Side-chain edits in a nanobody designed against a Streptomyces NUDIX protein

The target is a NUDIX domain-containing protein from Streptomyces.

Target sequence: MNTVAVGASAGALVTDEQGRVLLVKPTYKAGWNFPGGRIDVGENPSAACARELREELGLELAVGELMVHAWVLLPDGRAHVYYVFDAGVLAAVRCEAIVLPVDELSEHRFMKPDDIGPDVLPAPACGLWQATLKARTTRRPCYIEEIDLRGER

Starting nanobody, numbered sequentially along the chain: EVQLVESGGGTVQPGGSLRLSCEVSGTIGIFQANGWDRQAPGKQRELVATIKSNGKTAYADSVKGRFAISRDKDKNTVYLEMNNLKPEDTAVYYCDVTWYNPEKSENEISWGQGTQVTVSS

This is the structural model for those sequences.
Amino acid sequence: MNTVAVGASAGALVTDEQGRVLLVKPTYKAGWNFPGGRIDVGENPSAACARELREELGLELAVGELMVHAWVLLPDGRAHVYYVFDAGVLAAVRCEAIVLPVDELSEHRFMKPDDIGPDVLPAPACGLWQATLKARTTRRPCYIEEIDLRGER
Amino acid sequence: EVQLVESGGGTVQPGGSLRLSCEVSGTIGIFQANGWDRQAPGKQRELVATIKSNGKTAYADSVKGRFAISRDKDKNTVYLEMNNLKPEDTAVYYCDVTWYNPEKSENEISWGQGTQVTVSS
């Protein structure tokens, strides 16, 4: 059988009451990312998103509507599917309650949407962010048929 | 297994006070935070108070000045002192613990089964 095998990850759009977007900074690479991570065996994407929010932020959050679904071709040619879910607006007390897994994430920050560019979110996350903005405006999820990273170092 | 046992709930008249307790056992990592959430009928669960391992506390605006969270680390017990209680404070109150599992490099959260607080005349 010549059938594609794909990895999958789920991330979350989390905002504060001022409309700023929660980003996290992994200790092991440059740049920021959405809170989230890989989907485990036996999980659906929204369940994985909720689990990652508990693990990465120490928060139990309701995971809402799908905003982005993207097919990504990684530099090595493997396919990876990304989901972005709306996880809602955090009350100030929840923002103050965030605790990070210190060995995995060094920092978190609420950033204004206008300040989020490729220098903040490396590919593919920057493309996911642009699709997230579009999904918010149109009130419809965005499907990205391909983000092609093959040959990038 | 991680277990959380809440106590101290009950029925009180408006303006009254209650003290909730939550004893935590069985965690196998680095303590990060304790918290108290509440859920009123037909409402979403909301975080009302948190205390971090460094002693910093935070409160929902609806309870600031009336509720106080504290922790006795020797007894591994977190408390919520609730003063000047109002009918809108009626809810099931859940304690939680967040701890860091260094083997998995991730936080884990455990919740209690909840204790009922009812504020009525």

All structures and outcomes here are computed predictions, and none comes from a laboratory measurement.

The first candidate carries Q32M+T50W. In the starting binder, Q32 of CDR1 rests on target V99 and hydrogen-bonds to the backbone of target L100, while T50 of CDR2 lies against target A97. The binder bearing both edits is predicted to underperform this parent by a wide margin. It finds no reliable placement on the target, so new contacts cannot be described. Crowding by tryptophan or loss of the glutamine hydrogen bond could be responsible, and the pair is dropped.

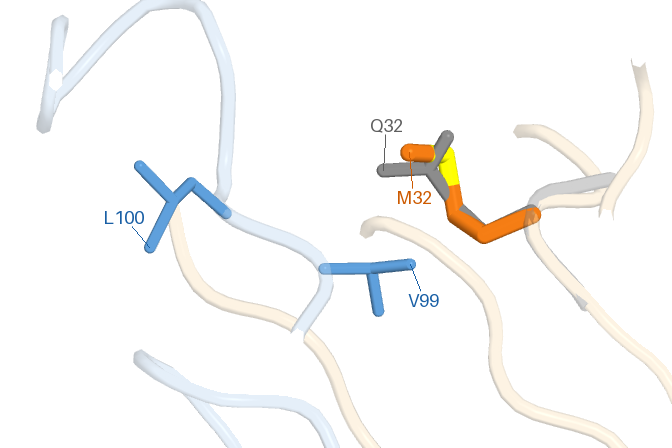
Q32M near target V99 and L100, with the variant laid onto the parent's pose, the old side chain in gray, the new one in orange and target residues in blue. Throughout, dashed lines are the polar contacts of just the one model drawn; a bond that most other predictions lack is treated as absent in the text.

The next edit is N107L, in CDR3. The asparagine touches target E55, pairs with it backbone to backbone, and hydrogen-bonds to the backbone of target V99. Carrying N107L, the binder is predicted to bind far better than the parent. Leucine keeps the E55 contacts and settles against target L57, V99, L100 and P101. Burial among these nonpolar residues probably outweighs the hydrogen bonds lost at this position and at binder Q32. This candidate becomes the parent.

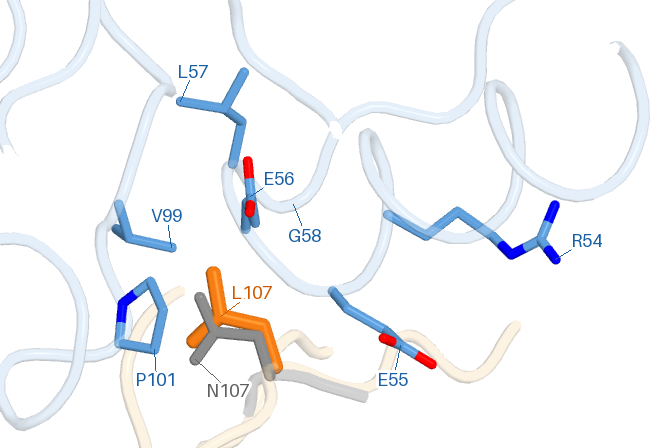
N107L with target E55, L57, V99 and P101.

E106I+L107N alters neighboring CDR3 positions. Binder E106 lies against the like-charged target E55, and L107 occupies the nonpolar patch. Given these edits, the model would expect diminished binding. I106 still touches E55, while N107 regains its hydrogen bond to the V99 backbone but no longer packs against target L57, V99 or L100. A salt bridge between binder D37 and target R94 also disappears. In light of the previous candidate, losing leucine is the likely cost, and the parent is retained.

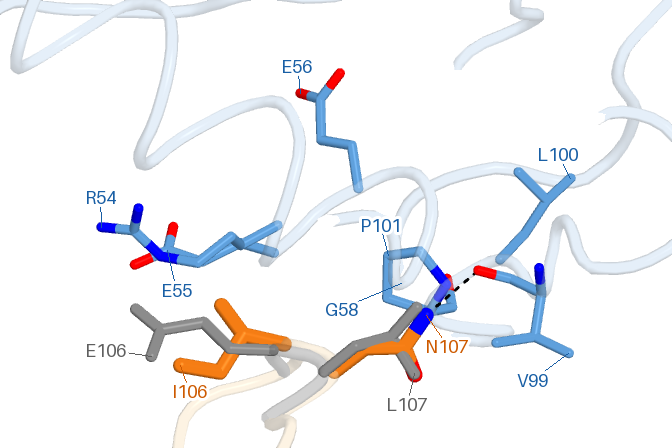
E106I+L107N with target E55, V99, L100 and P101.

A33R replaces a CDR1 alanine that has no consistent contact with the target. With A33R in place, predicted binding rises. The arginine lies against target A97 and hydrogen-bonds to the backbones of target G58 and A97. Its long side chain appears to deliver hydrogen-bond donors to carbonyl groups beyond the reach of alanine. A33R is carried forward.

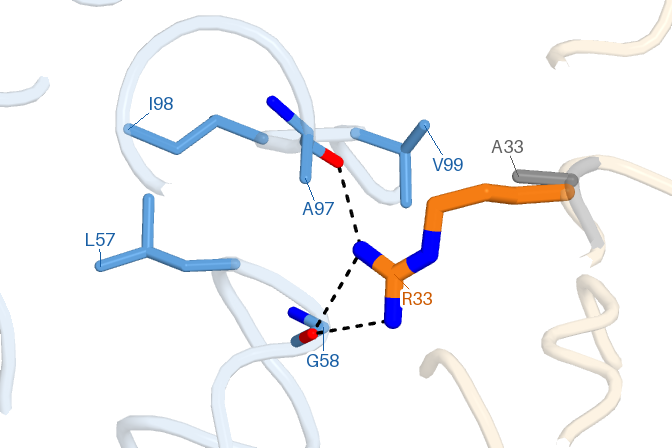
A33R with target G58, A97 and V99.

Y100N changes a CDR3 tyrosine that rests on target P101 and hydrogen-bonds to target D103. With Y100N, the binder appears in the model to bind about as tightly as the parent. Asparagine only grazes target L100, P101 and V102, and binder S105 loses contact with target E104. The tyrosine's contacts thus seem to contribute little, although the edit brings no gain and is not kept.

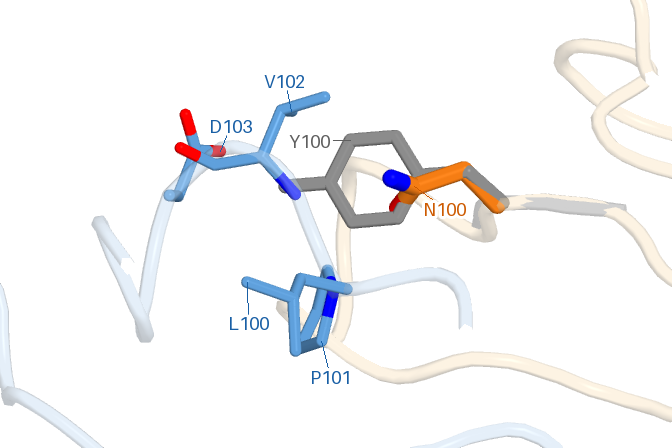
Y100N with target L100, P101, V102 and D103.

In S105K+E106H, the binder's serine starts against target E104 and its glutamate against target E55. In terms of predicted binding, the pair is an improvement over the parent. K105 and H106 touch the same respective partners, with no new salt bridge evident. Adding a positive charge and removing a negative one plausibly suits this acidic surface, but the two contributions cannot be separated. Both edits enter the parent.

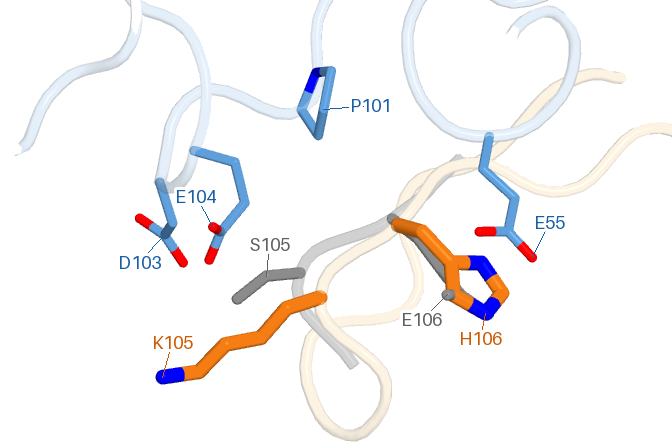
S105K+E106H with target E55, D103 and E104.

Q32A+T50N changes the binder residues that touch target V99 and A97, respectively. The binder bearing this pair is predicted to underperform the parent. A32 and N50 keep those same partners, so the contacts do not explain the decline, and neither edit can be singled out. The parent stands.

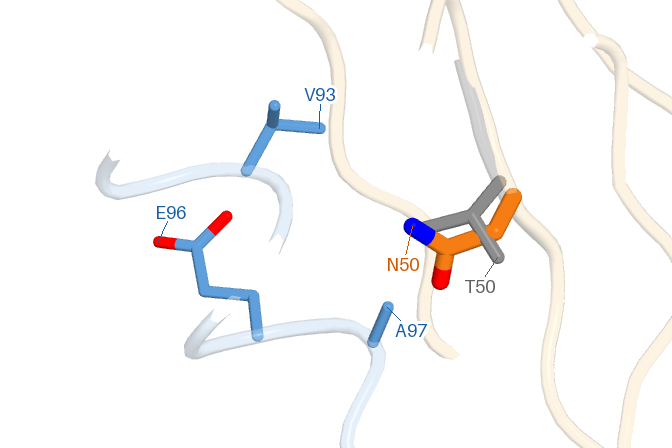
T50N with target V93, E96 and A97.

A58L enlarges a CDR2 alanine that sits against E96 in a target helix. Carrying A58L, the binder is expected to bind much like the parent. Leucine reaches target A97 as well as E96, but binder R33 and T50 stop packing against A97, and binder K52 against target V99. The new contact may simply replace those of its neighbors. The edit is set aside.

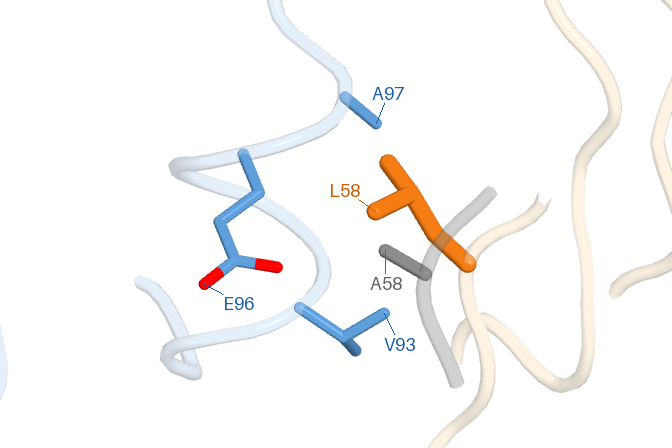
A58L with target V93, E96 and A97.

R33V replaces the binder arginine that touches target A97 and hydrogen-bonds to the G58 and A97 backbones. Given R33V, the model would expect greatly diminished binding. Valine touches only target V99, and its short hydrocarbon side chain cannot donate hydrogen bonds. Their loss probably accounts for part of the drop, and branching close to the backbone may also fit poorly here. The parent keeps R33.

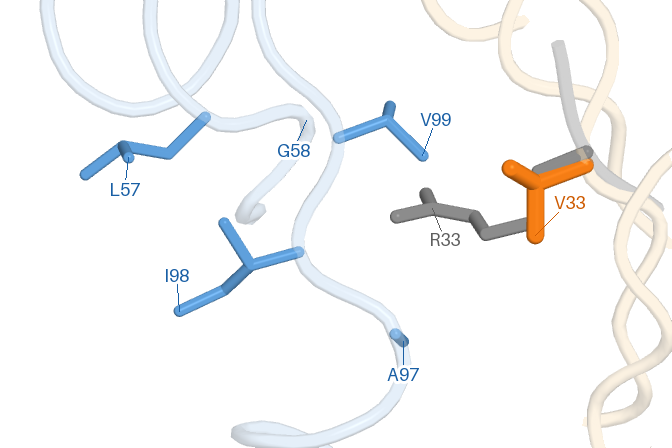
R33V with target G58, A97 and V99.

A58I returns to the binder alanine beside target E96. With A58I in place, predicted binding stays roughly level. Isoleucine spreads over target V93, E96 and A97, and binder R33 gains contact with target V99, while binder T50 loses A97. As with leucine, added packing along this helix seems to bring no net benefit, and the parent is unchanged.

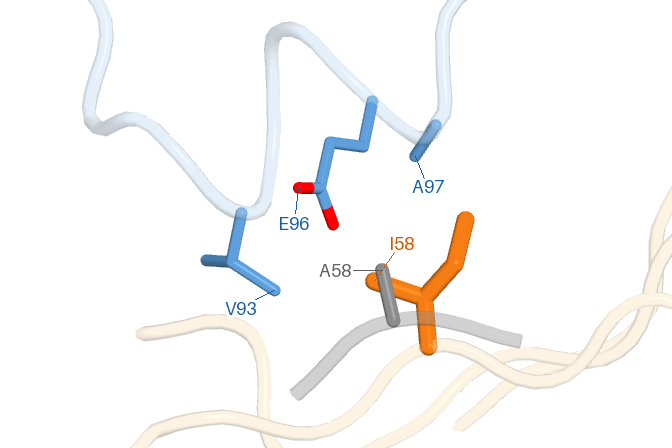
A58I with target V93, E96 and A97.

A58Y puts an aromatic ring in place of the same alanine, whose partner is target E96. With A58Y, the binder appears in the model to bind far less tightly. Tyrosine likewise touches only E96, so the contacts offer no clear cause. Because leucine and isoleucine are tolerated, the larger, rigid ring may exceed the available room. The edit is discarded.

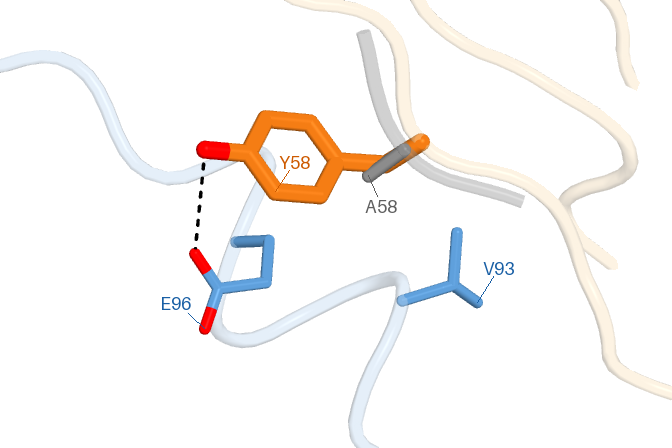
A58Y with target V93 and E96.

Y59P replaces a CDR2 tyrosine that only brushes target V93. In terms of predicted binding, Y59P is a step backward from the parent. Proline is similarly marginal to V93, and binder A60 now packs against that residue. The cost may arise within the nanobody, since proline lacks a backbone NH and could distort the strand. Y59 is retained.

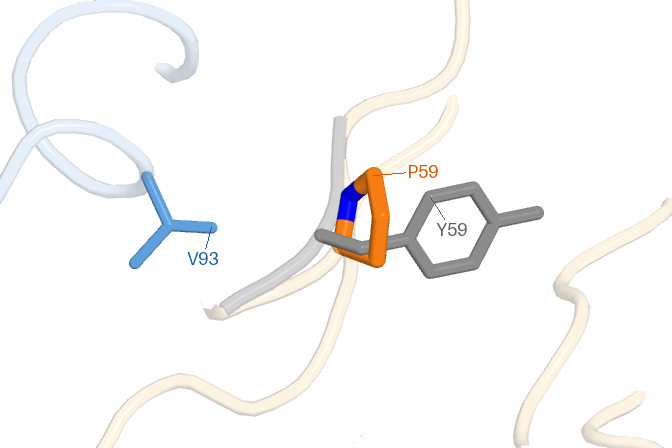
Y59P with target V93.

Q32F changes the CDR1 glutamine lying on target V99. The binder bearing Q32F is predicted to underperform the parent severely. Phenylalanine still touches V99, binder R33 joins it there, and binder H106 gains a hydrogen bond to target E55, while binder K105 loses target E104. These shifts do not readily explain so large a decline, though the ring may be too bulky or nonpolar for the site. The parent keeps Q32.

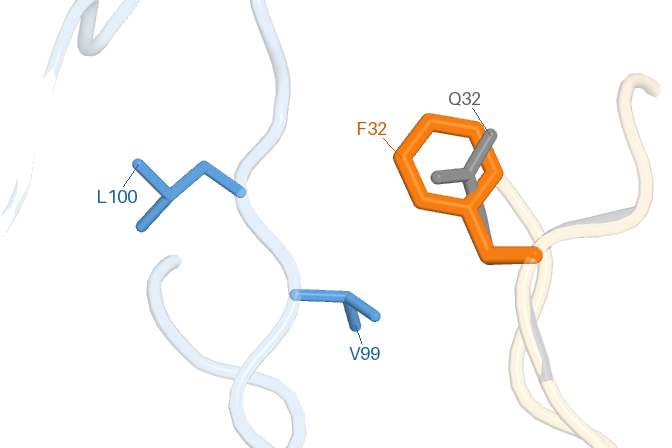
Q32F with target V99 and L100.

R33A+T98V combines edits in CDR1 and CDR3. Binder R33 hydrogen-bonds to the backbones of target G58 and A97, whereas binder T98 makes only glancing contact with target G58 and V99. Carrying both edits, the binder is expected to bind about as well as the parent. A33 loses the hydrogen bonds and scarcely reaches V99, but V98 packs against V99, and binder I109 against target L59. Since arginine earlier improved on alanine, the added nonpolar contact may offset its removal, although T98V is not tested alone. Neither edit is kept.

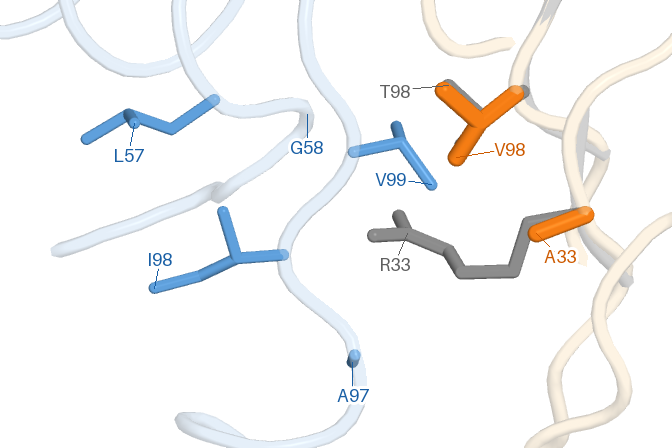
R33A+T98V with target G58, A97 and V99.

L107I swaps an isomer for the binder leucine that contacts target E55, L57, V99, L100 and P101. Given L107I, the model would expect essentially unaltered binding. Isoleucine preserves the backbone pairing with E55 and most of the packing, exchanging target L57 for G58. The patch appears to accept either shape of aliphatic side chain, and leucine stays in the parent.

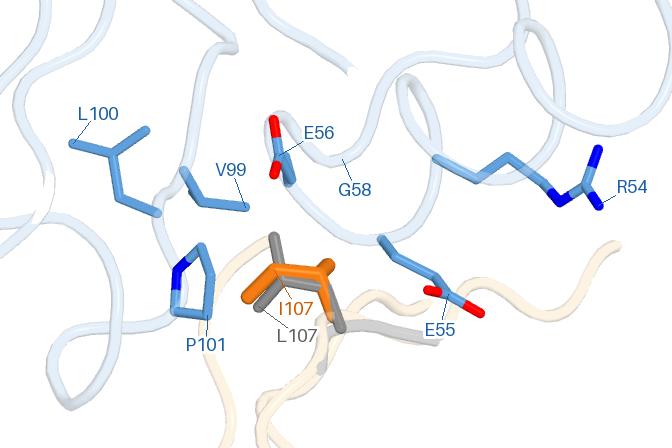
L107I with target E55, G58, V99, L100 and P101.

A58S adds a hydroxyl group to the binder alanine facing target E96. With A58S in place, predicted binding holds about steady. Serine keeps the E96 contact, while binder T50 loses target A97. The position seems indifferent to modest polarity, and the edit is not adopted.

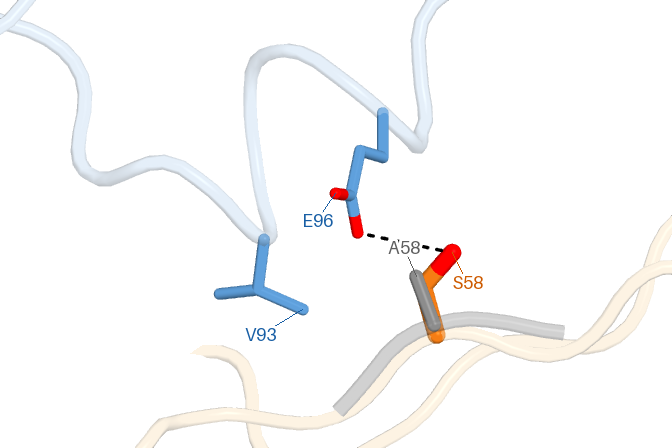
A58S with target V93 and E96.

L107K introduces a charge where the binder's leucine lies among target L57, V99, L100 and P101. With L107K, the binder appears in the model to bind much less tightly. Lysine touches target E55 and V99 and hydrogen-bonds to their backbones, but gives up L57, L100 and P101. Binder Y100 also loses its contacts with target P101 and D103. As with asparagine, polar bonding seems a poor substitute for nonpolar burial here, and L107 remains.

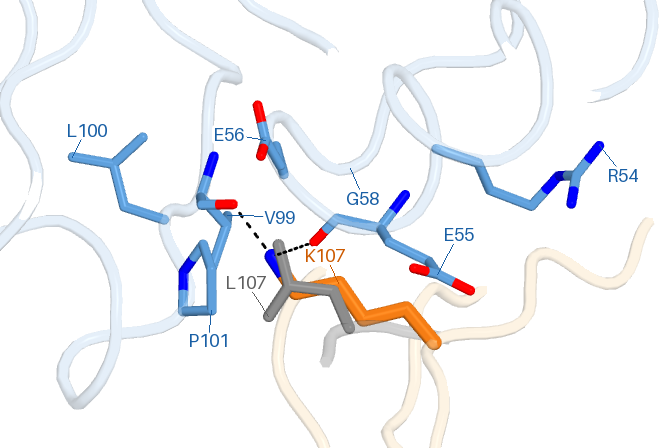
L107K with target E55, V99, L100 and P101.

R33G removes the binder side chain that reaches the backbones of target G58 and A97. In terms of predicted binding, R33G is a setback relative to the parent. Glycine makes no persistent contact with the target. Loss of the arginine's hydrogen bonds is a likely cause, perhaps with added flexibility in CDR1, and the edit is dropped.

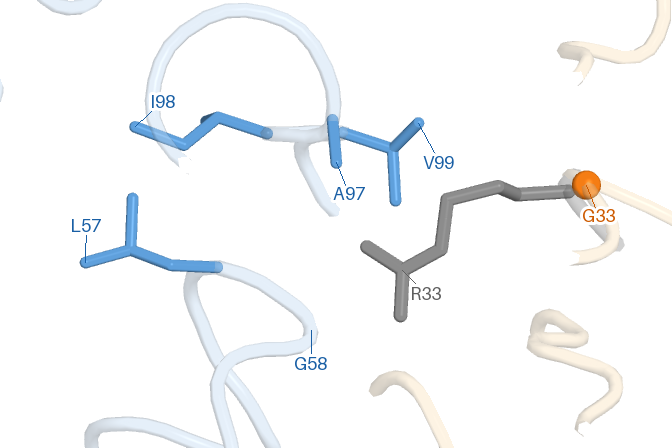
R33G with target G58, A97 and V99.

The best design overall carries A33R+S105K+E106H+N107L. It is predicted to bind far better than the starting nanobody, and its interface is modelled with confidence.

Final sequence: EVQLVESGGGTVQPGGSLRLSCEVSGTIGIFQRNGWDRQAPGKQRELVATIKSNGKTAYADSVKGRFAISRDKDKNTVYLEMNNLKPEDTAVYYCDVTWYNPEKKHLEISWGQGTQVTVSS

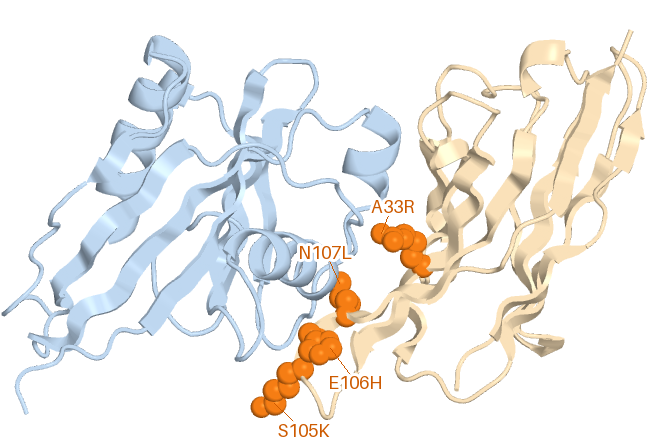
The final complex, with the target in pale blue, the binder in pale orange and the side chains that differ from the start as orange spheres.

For this target, the predictions most strongly favor leucine or isoleucine at binder position 107, seated against target V99, L100 and P101 while its backbone pairs with target E55. They favor arginine at binder position 33, reaching the backbones of target G58 and A97, although alanine does about as well when accompanied by T98V. Beside the acidic target E104 and E55, they prefer binder K105 and H106, as a pair, to serine and glutamate. The modelled interface also includes salt bridges from binder D37 to target R94 and from binder K56 to target E96, and hydrogen bonds from binder K52 to the backbones of target E96 and I98, but no edit tests these positions.

The predictions leave latitude at binder position 58, which accepts alanine, serine, leucine or isoleucine, and at position 100, which accepts tyrosine or asparagine. They favor retaining binder Q32 and T50, though T50 is changed only alongside Q32. They weigh against asparagine or lysine at binder position 107, valine or glycine at 33, phenylalanine at 32, tyrosine at 58 and proline at 59.